User: My target is a response regulator receiver domain-containing protein from Haloferacales, and my binder is an antibody Fv.

Target: MTEGDALILAVASRSRNLELMTKLLDEAGYRVLTADDIDEFDELLQEADGVSLTVLDIDGFTGEIWDRCERLQSLDVPILVLAKRLSSEVRQKALSLGARQLLEKPVRKGELRQSVQSLVAVQRPSE

Starting design: VH: EVQLVQSGAEVKKPGSSVKVSCKASGGRFRNHIFSWVRQAPGQGLEWMGAILLLLDKINYAQKFQGRVTITADESTSTAYMELSSLRSEDTAVYYCARILHGLLGAKYWGQGTLVTVSS VL: NFMLTQPHSVSESPGKTVTISCTRSSGSIGRYGLQWYQQRPGSAPTTVIYENKRRPSGVPDRFSGSIDSSSNSASLTISGLKTEDEADYYCQSADRSQLLWVFGGGTKLTVL

Co-folded model of the target and the binder:
């Protein structure tokens, strides 16, 4: 499976979580754009092109994060949602806004890598 | 308004060290790459190294490995480049550059710091 | 090890179009983004093209960037050339992390 060169948007409000997520994606061969607040996220959504997947850790964001999911859905960008707690309310909201997968933290590195690889592969022609 | 402000010009003797500062305005200092580039009189741009605090990564050009030290202080939003064992060939303007969001190119450049090495 | 090679100089008349080339010695050019910087005498560089062909806000659309994978080269094209475009132009490439940079040797653009 081809992993390299796919562009991933990594979003997390907490620096440690953003660091861990970004290191894993970098080690897996992806190009990574990072945001740790809503303003950076909005800037990336406006300027970046060809994003294959957004990995979104929703913890620590306000409800405004859901507006950004809606925008990603309109851009046909897949979303992988990470959350400390996946209540039925969070699940319903994320899925209604086009999240392709939801993972409850803590997420093992192997699980995260495999989910990202699978979601990126769906966006590419069969190889 | 001004995004990167560098320390003032310096005159140094051979064998000494210089430490140039680059103070960034605007938030999210740790998420951005700070890159150091120099330009000797009449010459092209020469990359020296870069730092990204988010990932705790520093990389140096092979030519400068062992003489250059790049650091950053998040609390003051300041990046530093220190070059040791100075020679006359190190006379140059030293620039810092800030890369927003990893892959969007160096959007901001400091004004440059002239370092003159003479006996 | 790879290099980025640029012509030493190019010149053209006002109103015309000029193209400045940047050839990569090994590995695919543009894979991790190819940047173009403009530097006027006595000034810091400024970015005119990033990510192969994107323009920063405020850069006129008469500046454009392109990649030719068959020759492993990039081009900066400036149309409607103005005397204010007289400057040195550098291409730059980086690794995937953007923590390893390589510059081309620079091209002096003269507007006659």
């Amino acid at each position: 499976m081809t992993e390299g060169d796919a562009l991933i948007l990594a979003v997390a409000s907490r620096s440690r979580n953003l660091e861990l997520m970004t290191k894993l994606l970098d080690e897996a061969g992806y190009r990574v754009l990072t945001a740790d607040d809503i303003d950076e996220f909005d800037e990336l959504l406006q300027e970046a092109d060809g994003v294959s997947l957004t990995v979104l850790d929703i913890d620590g964001f306000t409800g405004e994060i859901w507006d950004r999911c809606e925008r990603l859905q309109s851009l046909d960008v897949p979303i992988l949602v990470l959350a400390k707690r996946l209540s039925s309310e969070v699940r319903q909201k994320a899925l209604s806004l086009g999240a392709r997968q939801l993972l409850e933290k803590p997420v093992r590195k192997g699980e995260l890598r495999q989910s990202v690889q699978s979601l990126v592969a769906v966006q590419r022609p069969s190889e | 308004e001004v995004q990167l402000v560098q320390s003032g010009a310096e005159v140094k003797k051979p064998g000494s060290s210089v430490k140039v500062s680059c103070k960034a305005s605007g938030g999210r200092f740790r998420n951005h790459i700070f890159s150091w580039v120099r330009q000797a009189p009449g010459q092209g741009l020469e990359w020296m190294g870069a730092i990204l605090l988010l990932l705790d990564k520093i990389n140096y050009a092979q030519k400068f490995q062992g003489r250059v030290t790049i650091t950053a202080d998040e609390s003051t939003s300041t990046a530093y480049m220190e070059l040791s064992s100075l020679r006359s060939e190190d006379t140059a303007v030293y620039y810092c550059a800030r890369i927003l969001h990893g892959l969007l190119g160096a959007k901001y450049w400091g004004q440059g710091t002239l370092v003159t090495v003479s006996s | 090890n790879f290099m980025l090679t640029q012509p030493h100089s190019v010149s053209e008349s006002p109103g015309k179009t000029v193209t400045i080339s940047c050839t990569r010695s090994s590995g695919s050019i543009g894979r991790y983004g190819l940047q173009w910087y403009q530097q006027r005498p006595g000034s810091a560089p400024t970015t005119v093209i990033y990510e192969n062909k994107r323009r920063p806000s405020g850069v006129p659309d008469r500046f454009s960037g392109s990649i030719d994978s068959s020759s492993n080269s990039a081009s900066l094209t400036i149309s409607g050339l103005k005397t204010e475009d007289e400057a040195d132009y550098y291409c730059q490439s980086a690794d995937r992390s953007q923590l390893l940079w390589v510059f081309g040797g620079g091209t002096k653009l003269t507007v006659l």

How does it sit?

Model: All structures and outcomes here are computational predictions assessed at the interface, not measurements. H: and L: mark the binder's heavy and light chains, each numbered sequentially; unprefixed residues are the target's.

Basic side chains meet a largely acidic surface. H:Arg28 pairs with Asp37 and Glu40, H:Lys57 and L:Arg96 with Asp26, and L:Arg31 with Asp5. The target's own Arg31 pairs with L:Glu51, while H:Leu103 rests against the strand carrying Arg31 and Leu33.

User: What happens with H:Leu104 to Phe, L:Arg54 to Ile and L:Arg96 to Gln?

Model: H:Leu104 grazes Leu44 and Glu47, L:Arg54 hydrogen-bonds to Glu47's backbone, and L:Arg96 pairs with Asp26. Predicted affinity falls sharply. No reliable pose emerges, though removing positive charges near acidic residues may contribute.

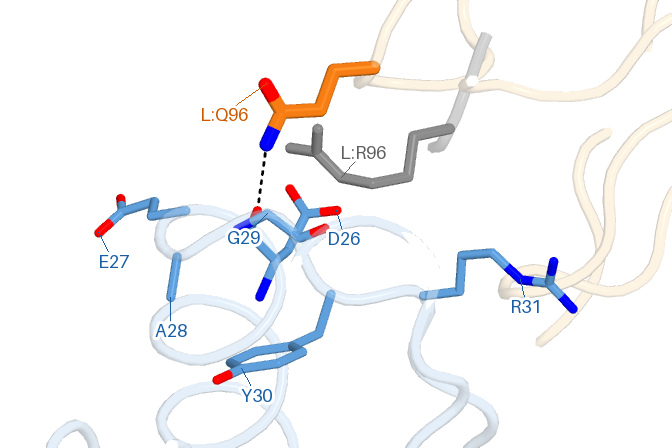
L:Arg96 to Gln near Asp26 and Tyr30, with the old side chain gray, the new one orange and target residues blue. Only one of the repeated predictions is pictured each time, with dashes for its possible hydrogen bonds; the text goes by what most predictions agree on, which may be fewer bonds.

User: And L:Gly30 to Tyr, L:Arg54 to Lys and L:Arg96 to Tyr?

Model: L:Gly30 has no stable contact, L:Arg54 meets Glu47 and Asp49, and L:Arg96 meets Asp26, Gly29 and Tyr30. Predicted binding is stronger, making this the baseline for subsequent mutations. L:Tyr30 lies against Glu3, L:Lys54 forms a salt bridge with Glu47, and L:Tyr96 rests on Arg31 while hydrogen-bonding to Val32's backbone. Elsewhere, H:Arg30 gains Glu19 and L:Tyr50 gains Glu47. Any of these could help.

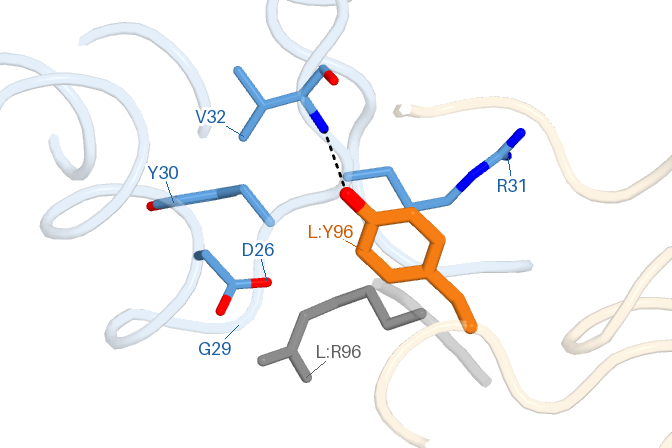
L:Arg96 to Tyr beside Asp26, Arg31 and Val32.

User: What about H:Leu55 to Asn, H:Lys57 to His and H:Gly102 to Leu?

Model: H:Leu55 covers Thr22, Lys23 and Asp26, H:Lys57 pairs with Asp26, and H:Gly102's backbone hydrogen-bonds to Arg31 and Val32. The modelled interaction gets much weaker, with no dependable pose. Leucine may crowd the strand that glycine approaches so closely.

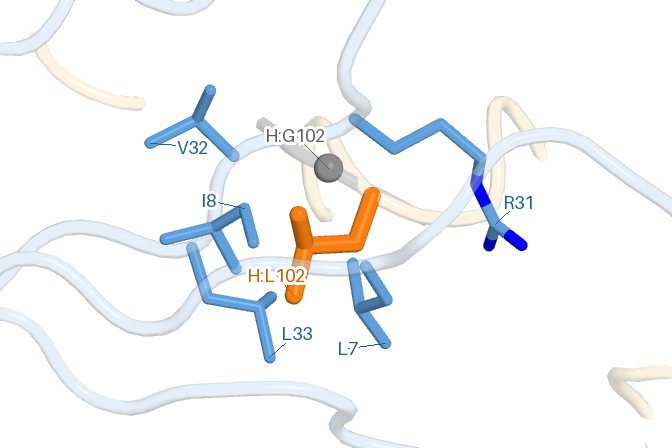
H:Gly102 to Leu, overlaid on the earlier pose near Arg31, Val32 and Leu33.

User: H:Arg30 to Gln, H:Asn31 to Thr and H:Leu54 to Phe?

Model: H:Arg30 and H:Leu54 contact Glu19, and H:Asn31 hydrogen-bonds to Glu40. This variant is predicted to bind far worse. Its placement is uncertain, so losing the Glu19 salt bridge is only a possible cause.

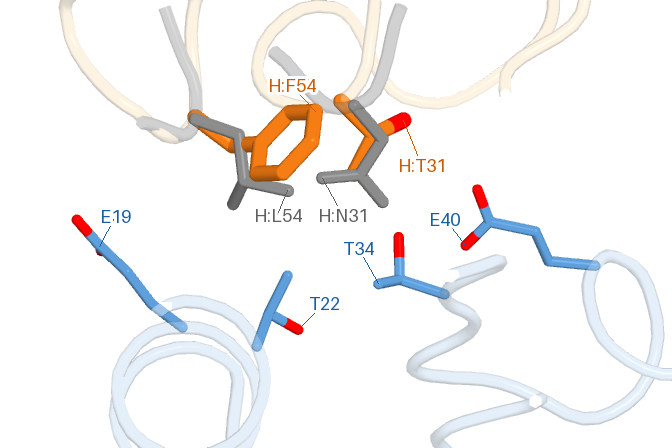
H:Leu54 to Phe and H:Asn31 to Thr, overlaid on the earlier pose near Glu19 and Glu40.

User: How do H:Arg28 to Gln, H:Leu100 to Ile and L:Tyr96 to Phe fare?

Model: In the baseline, H:Arg28 pairs with Asp36, H:Leu100 touches Leu33 and Leu44, and L:Tyr96 meets Arg31 and Val32. Predicted affinity falls. Glutamine hydrogen-bonds to Asp36 and Glu40 but lacks charge, isoleucine only brushes Leu33, and phenylalanine, missing the hydroxyl, loses the Val32 bond and rests on Gly29. Each could contribute.

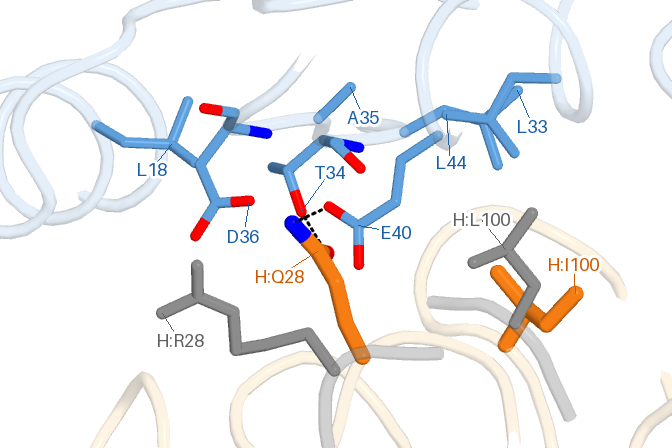
H:Arg28 to Gln and H:Leu100 to Ile, with Leu33, Asp36 and Glu40.

User: H:Arg30 to His, H:Gly102 to Leu and L:Tyr96 to Asn?

Model: H:Arg30 pairs with Glu19, while the others engage Arg31 and Val32. Predicted binding is much weaker. No trustworthy pose results, but both helix and strand contacts may be disrupted.

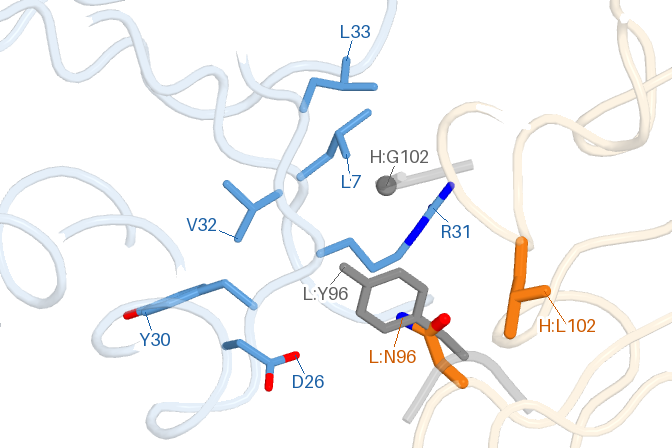
H:Gly102 to Leu and L:Tyr96 to Asn, overlaid on the earlier pose near Arg31 and Val32.

User: What of the round with H:Arg30 to Lys, H:Gly102 to Trp and L:Tyr50 to Lys?

Model: H:Arg30 holds Glu19, H:Gly102 hugs the strand, and the framework residue L:Tyr50 hydrogen-bonds to Glu47. This is expected to be a far weaker binder. It cannot be placed reliably; although lysines should suit acidic neighbours, tryptophan may be too bulky for glycine's spot.

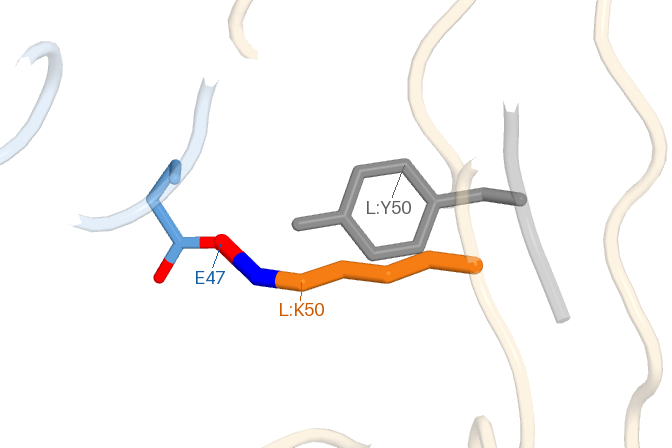
L:Tyr50 to Lys beside Glu47.

User: H:His101 to Trp, L:Tyr30 to Gly and L:Tyr96 to Ser?

Model: H:His101 and L:Tyr96 hydrogen-bond to Val32's backbone, and L:Tyr30 touches Glu3. Predicted affinity falls steeply. Tryptophan reaches Thr22, Asp26 and Val32 without that bond, glycine skims Glu3, and serine has no lasting contact. The added bulk apparently cannot offset the lost hydrogen bonds and tyrosine packing.

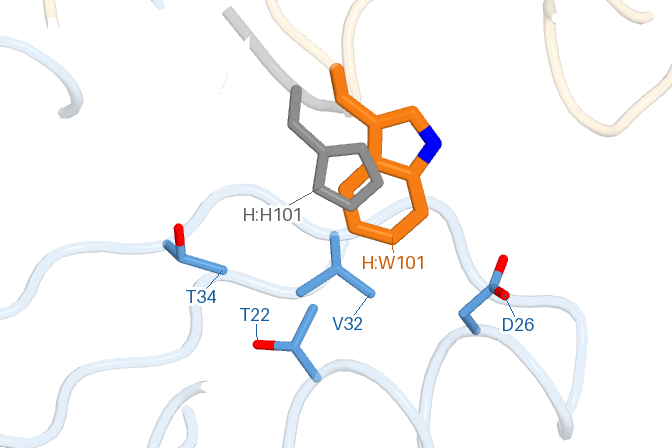
H:His101 to Trp among Thr22, Asp26 and Val32.

User: What does H:Leu103 to Asp do alone?

Model: The leucine sits against Leu33. The modelled interaction becomes far weaker. Aspartate hardly reaches Arg31, the pose shifts, and L:Tyr50 loses Glu47. This isolated mutation suggests that a short, charged side chain, costly to strip of water, suits the hydrophobic Leu33 patch poorly.

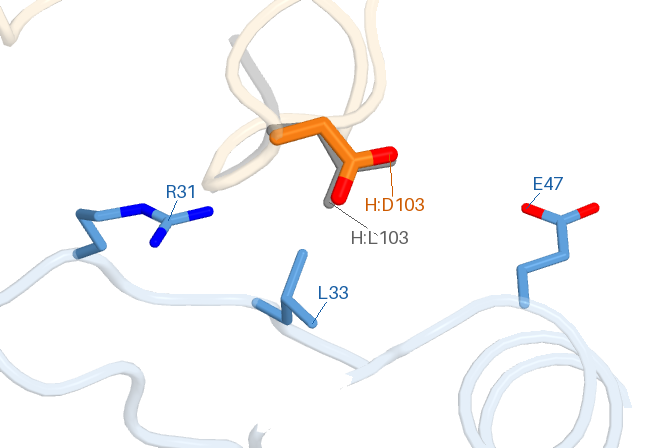
H:Leu103 to Asp near Arg31, Leu33 and Glu47.

User: H:Leu54 to Phe, H:Lys107 to Phe and L:Tyr30 to Ser?

Model: H:Leu54 touches Glu19, H:Lys107 pairs with Glu47, and L:Tyr30 meets Glu3. The design is predicted to bind much worse. With no credible pose the cause stays open, though phenylalanine cannot replace lysine's salt bridge.

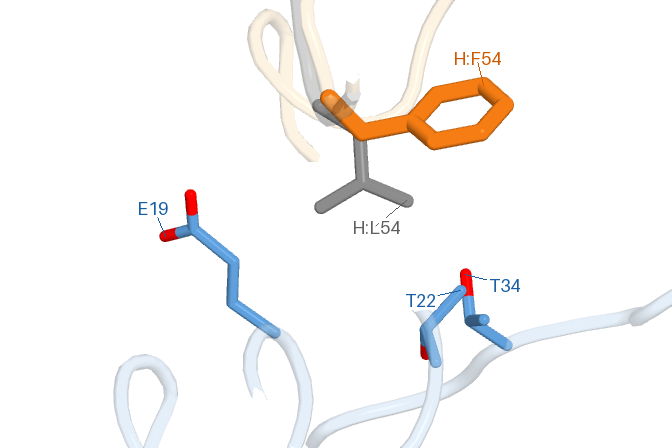
H:Leu54 to Phe, overlaid on the earlier pose near Glu19, Thr22 and Thr34.

User: And H:Asn31 to His, H:Gly102 to Glu and L:Tyr50 to Asn?

Model: These positions hydrogen-bond to Glu40, the Arg31 strand and Glu47, respectively. Predicted binding is far weaker, and the pose is unresolved. Glutamate might seem a partner for Arg31, but space may matter more than charge here.

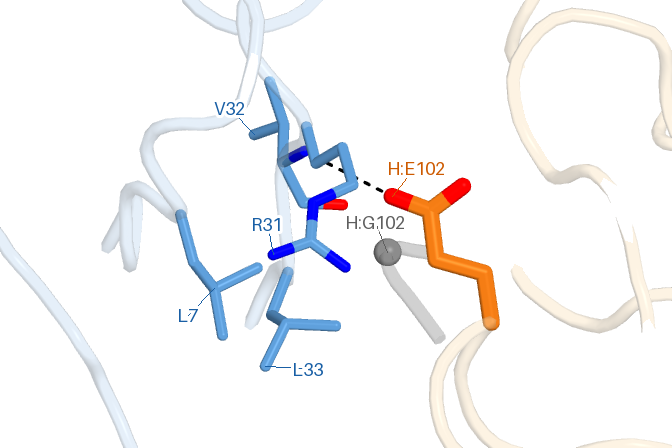
H:Gly102 to Glu beside Leu7, Arg31 and Leu33.

User: H:Leu55 to Gln, H:Leu104 to Trp and L:Arg31 to Leu?

Model: H:Leu55 spans Thr22, Lys23 and Asp26, H:Leu104 touches the target's Arg31, and L:Arg31 pairs with Asp5. Predicted affinity falls a long way. Glutamine keeps only Asp26, tryptophan finds no new partner, and L:Leu31 merely grazes Asp5. Reduced helix packing and the missing salt bridge are plausible causes.

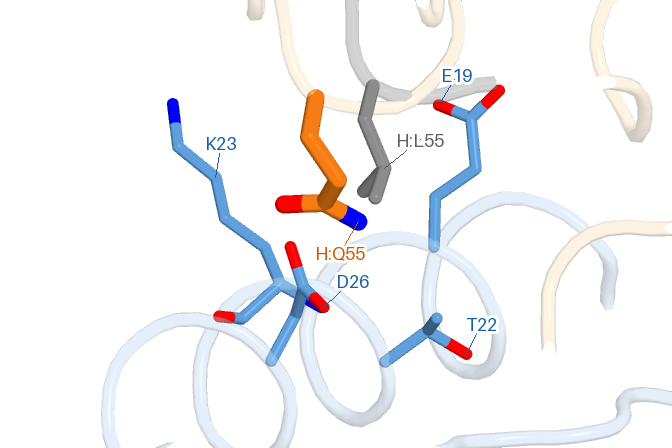
H:Leu55 to Gln against Thr22, Lys23 and Asp26.

User: H:Lys107 to Arg, L:Arg31 to His and L:Ala94 to Gly?

Model: H:Lys107 pairs with Glu47, L:Arg31 meets Gly4 and Asp5, and L:Ala94 has no consistent contact. Predicted affinity rises, and this becomes the baseline. Arginine preserves the Glu47 salt bridge, histidine hydrogen-bonds to Asp5, glycine remains unengaged, and H:Leu103 gains contact with Glu47. These modest differences do not clearly explain the gain.

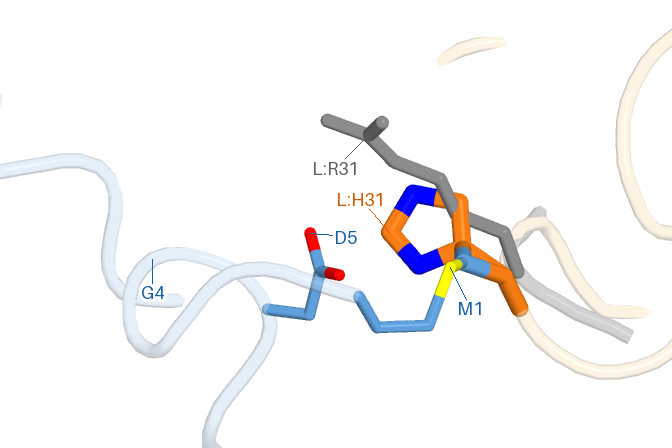
L:Arg31 to His near Gly4 and Asp5.

User: What about H:Leu100 to Pro, L:His31 to Arg and L:Tyr96 to Arg?

Model: H:Leu100 rests on Leu33, L:His31 bonds to Asp5, and L:Tyr96 engages Arg31 and Val32. The modelled interaction weakens greatly. L:Arg96 recovers its Asp26 salt bridge, but L:Arg31 only brushes Thr2, and proline loses Leu33. Proline's constrained backbone may also distort the heavy chain's third binding loop.

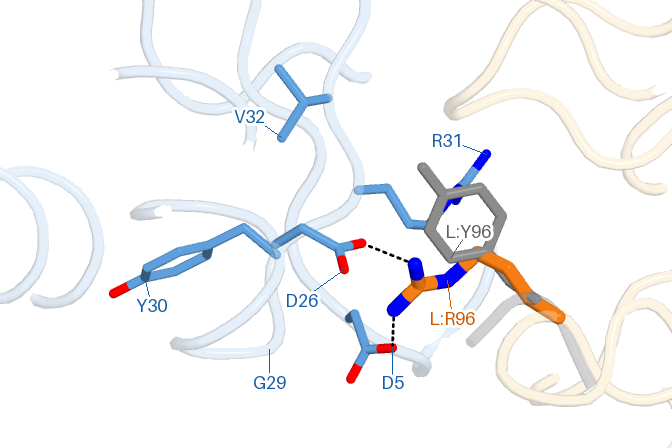
L:Tyr96 to Arg beside Asp26, Arg31 and Val32.

User: H:Arg28 to His, H:Leu100 to Ile and H:Gly102 to Leu?

Model: H:Arg28 now pairs with Asp36, Asp37 and Glu40, H:Leu100 touches Leu33, and H:Gly102 bonds to Arg31. A much weaker binder is expected. Histidine trades salt bridges for hydrogen bonds, the other replacements scarcely reach the target, and H:Leu103 and H:Leu104 lose their packing. The loop seems to be pushed off the strand.

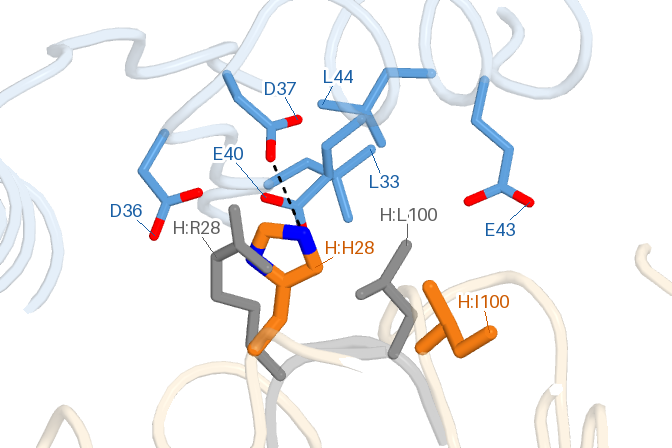
H:Arg28 to His and H:Leu100 to Ile, with Leu33, Asp36, Asp37 and Glu40.

User: H:Arg28 to Asn, H:Leu103 to His and L:Tyr96 to Ile?

Model: H:Arg28 holds that acidic cluster, H:Leu103 touches Leu33 and Glu47, and L:Tyr96 meets Arg31 and Val32. Predicted binding is considerably weaker. Histidine keeps Leu33 and hydrogen-bonds to Glu47, but asparagine reaches only Asp36 and isoleucine disengages. Those losses probably outweigh the new bond.

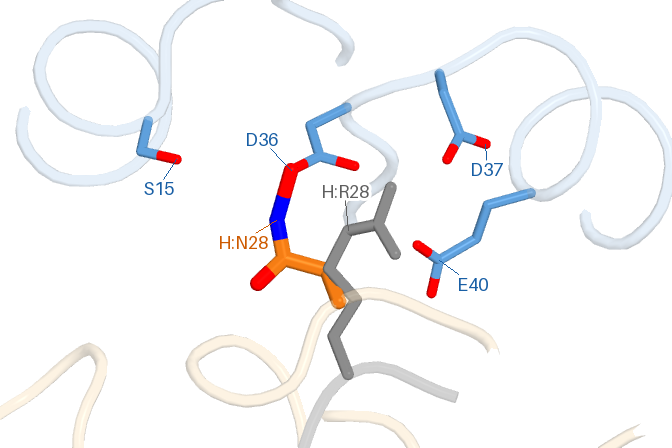
H:Arg28 to Asn near Asp36, Asp37 and Glu40.

User: What does H:Leu54 to Tyr do alone?

Model: The leucine lies against Glu19. The variant is predicted to bind better and becomes the baseline. Tyrosine spans Glu19, Thr22 and Thr34, while H:His101 switches its hydrogen bond from Val32 to Thr34. Broader packing likely helps, despite L:His31 losing its Asp5 bond. Phenylalanine appears here only alongside other mutations, so the roles of ring and hydroxyl remain unclear.

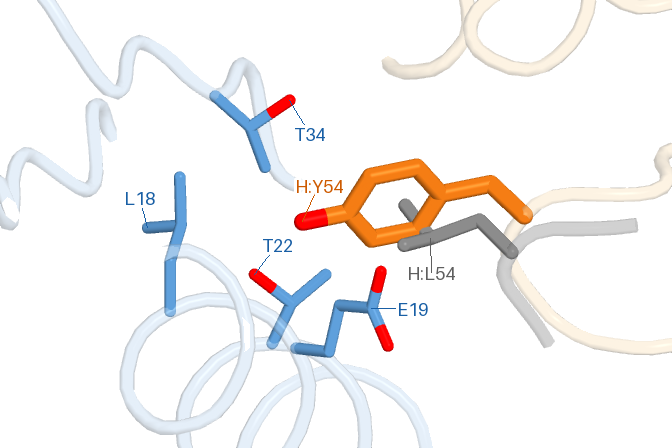
H:Leu54 to Tyr among Glu19, Thr22 and Thr34.

User: Which design comes out best overall?

Model: The one carrying H:Tyr54, H:Arg107, L:Tyr30, L:His31, L:Lys54, L:Gly94 and L:Tyr96. It is predicted to bind far better than the start, with a confidently modelled interface.

Final design: VH: EVQLVQSGAEVKKPGSSVKVSCKASGGRFRNHIFSWVRQAPGQGLEWMGAILLYLDKINYAQKFQGRVTITADESTSTAYMELSSLRSEDTAVYYCARILHGLLGARYWGQGTLVTVSS VL: NFMLTQPHSVSESPGKTVTISCTRSSGSIYHYGLQWYQQRPGSAPTTVIYENKKRPSGVPDRFSGSIDSSSNSASLTISGLKTEDEADYYCQSGDYSQLLWVFGGGTKLTVL

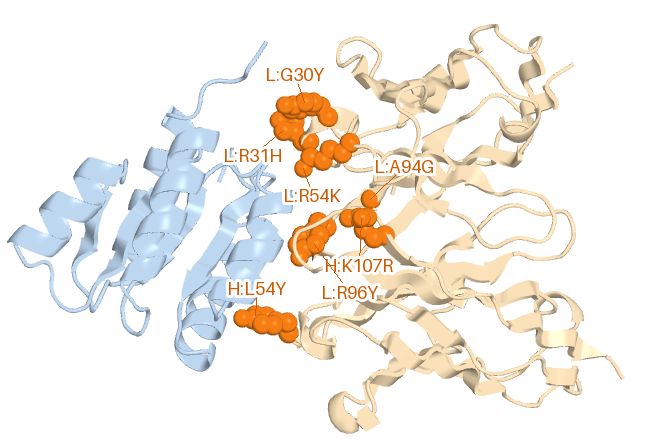
The final complex, with the target pale blue, the binder pale orange and side chains differing from the start as orange spheres.

User: So what does this target want from a binder?

Model: The predictions favor positive charges facing its acids: H:Arg28 at Asp36, Asp37 and Glu40, H:Arg30 at Glu19, H:Lys57 at Asp26 and H:Arg107 at Glu47. Along the strand, they favor hydrophobic H:Leu100 and H:Leu103 over Leu33, tiny H:Gly102 for a close approach, and H:Leu104, L:Tyr96 and acidic L:Glu51 around Arg31. H:Tyr54 links helix and strand, and is the only gain traced to a single mutation.

They argue most directly against aspartate at H:103. Replacing H:Gly102, H:Arg28, H:Leu100 or L:Tyr96 also consistently accompanies weaker predicted binding, although always together with other mutations.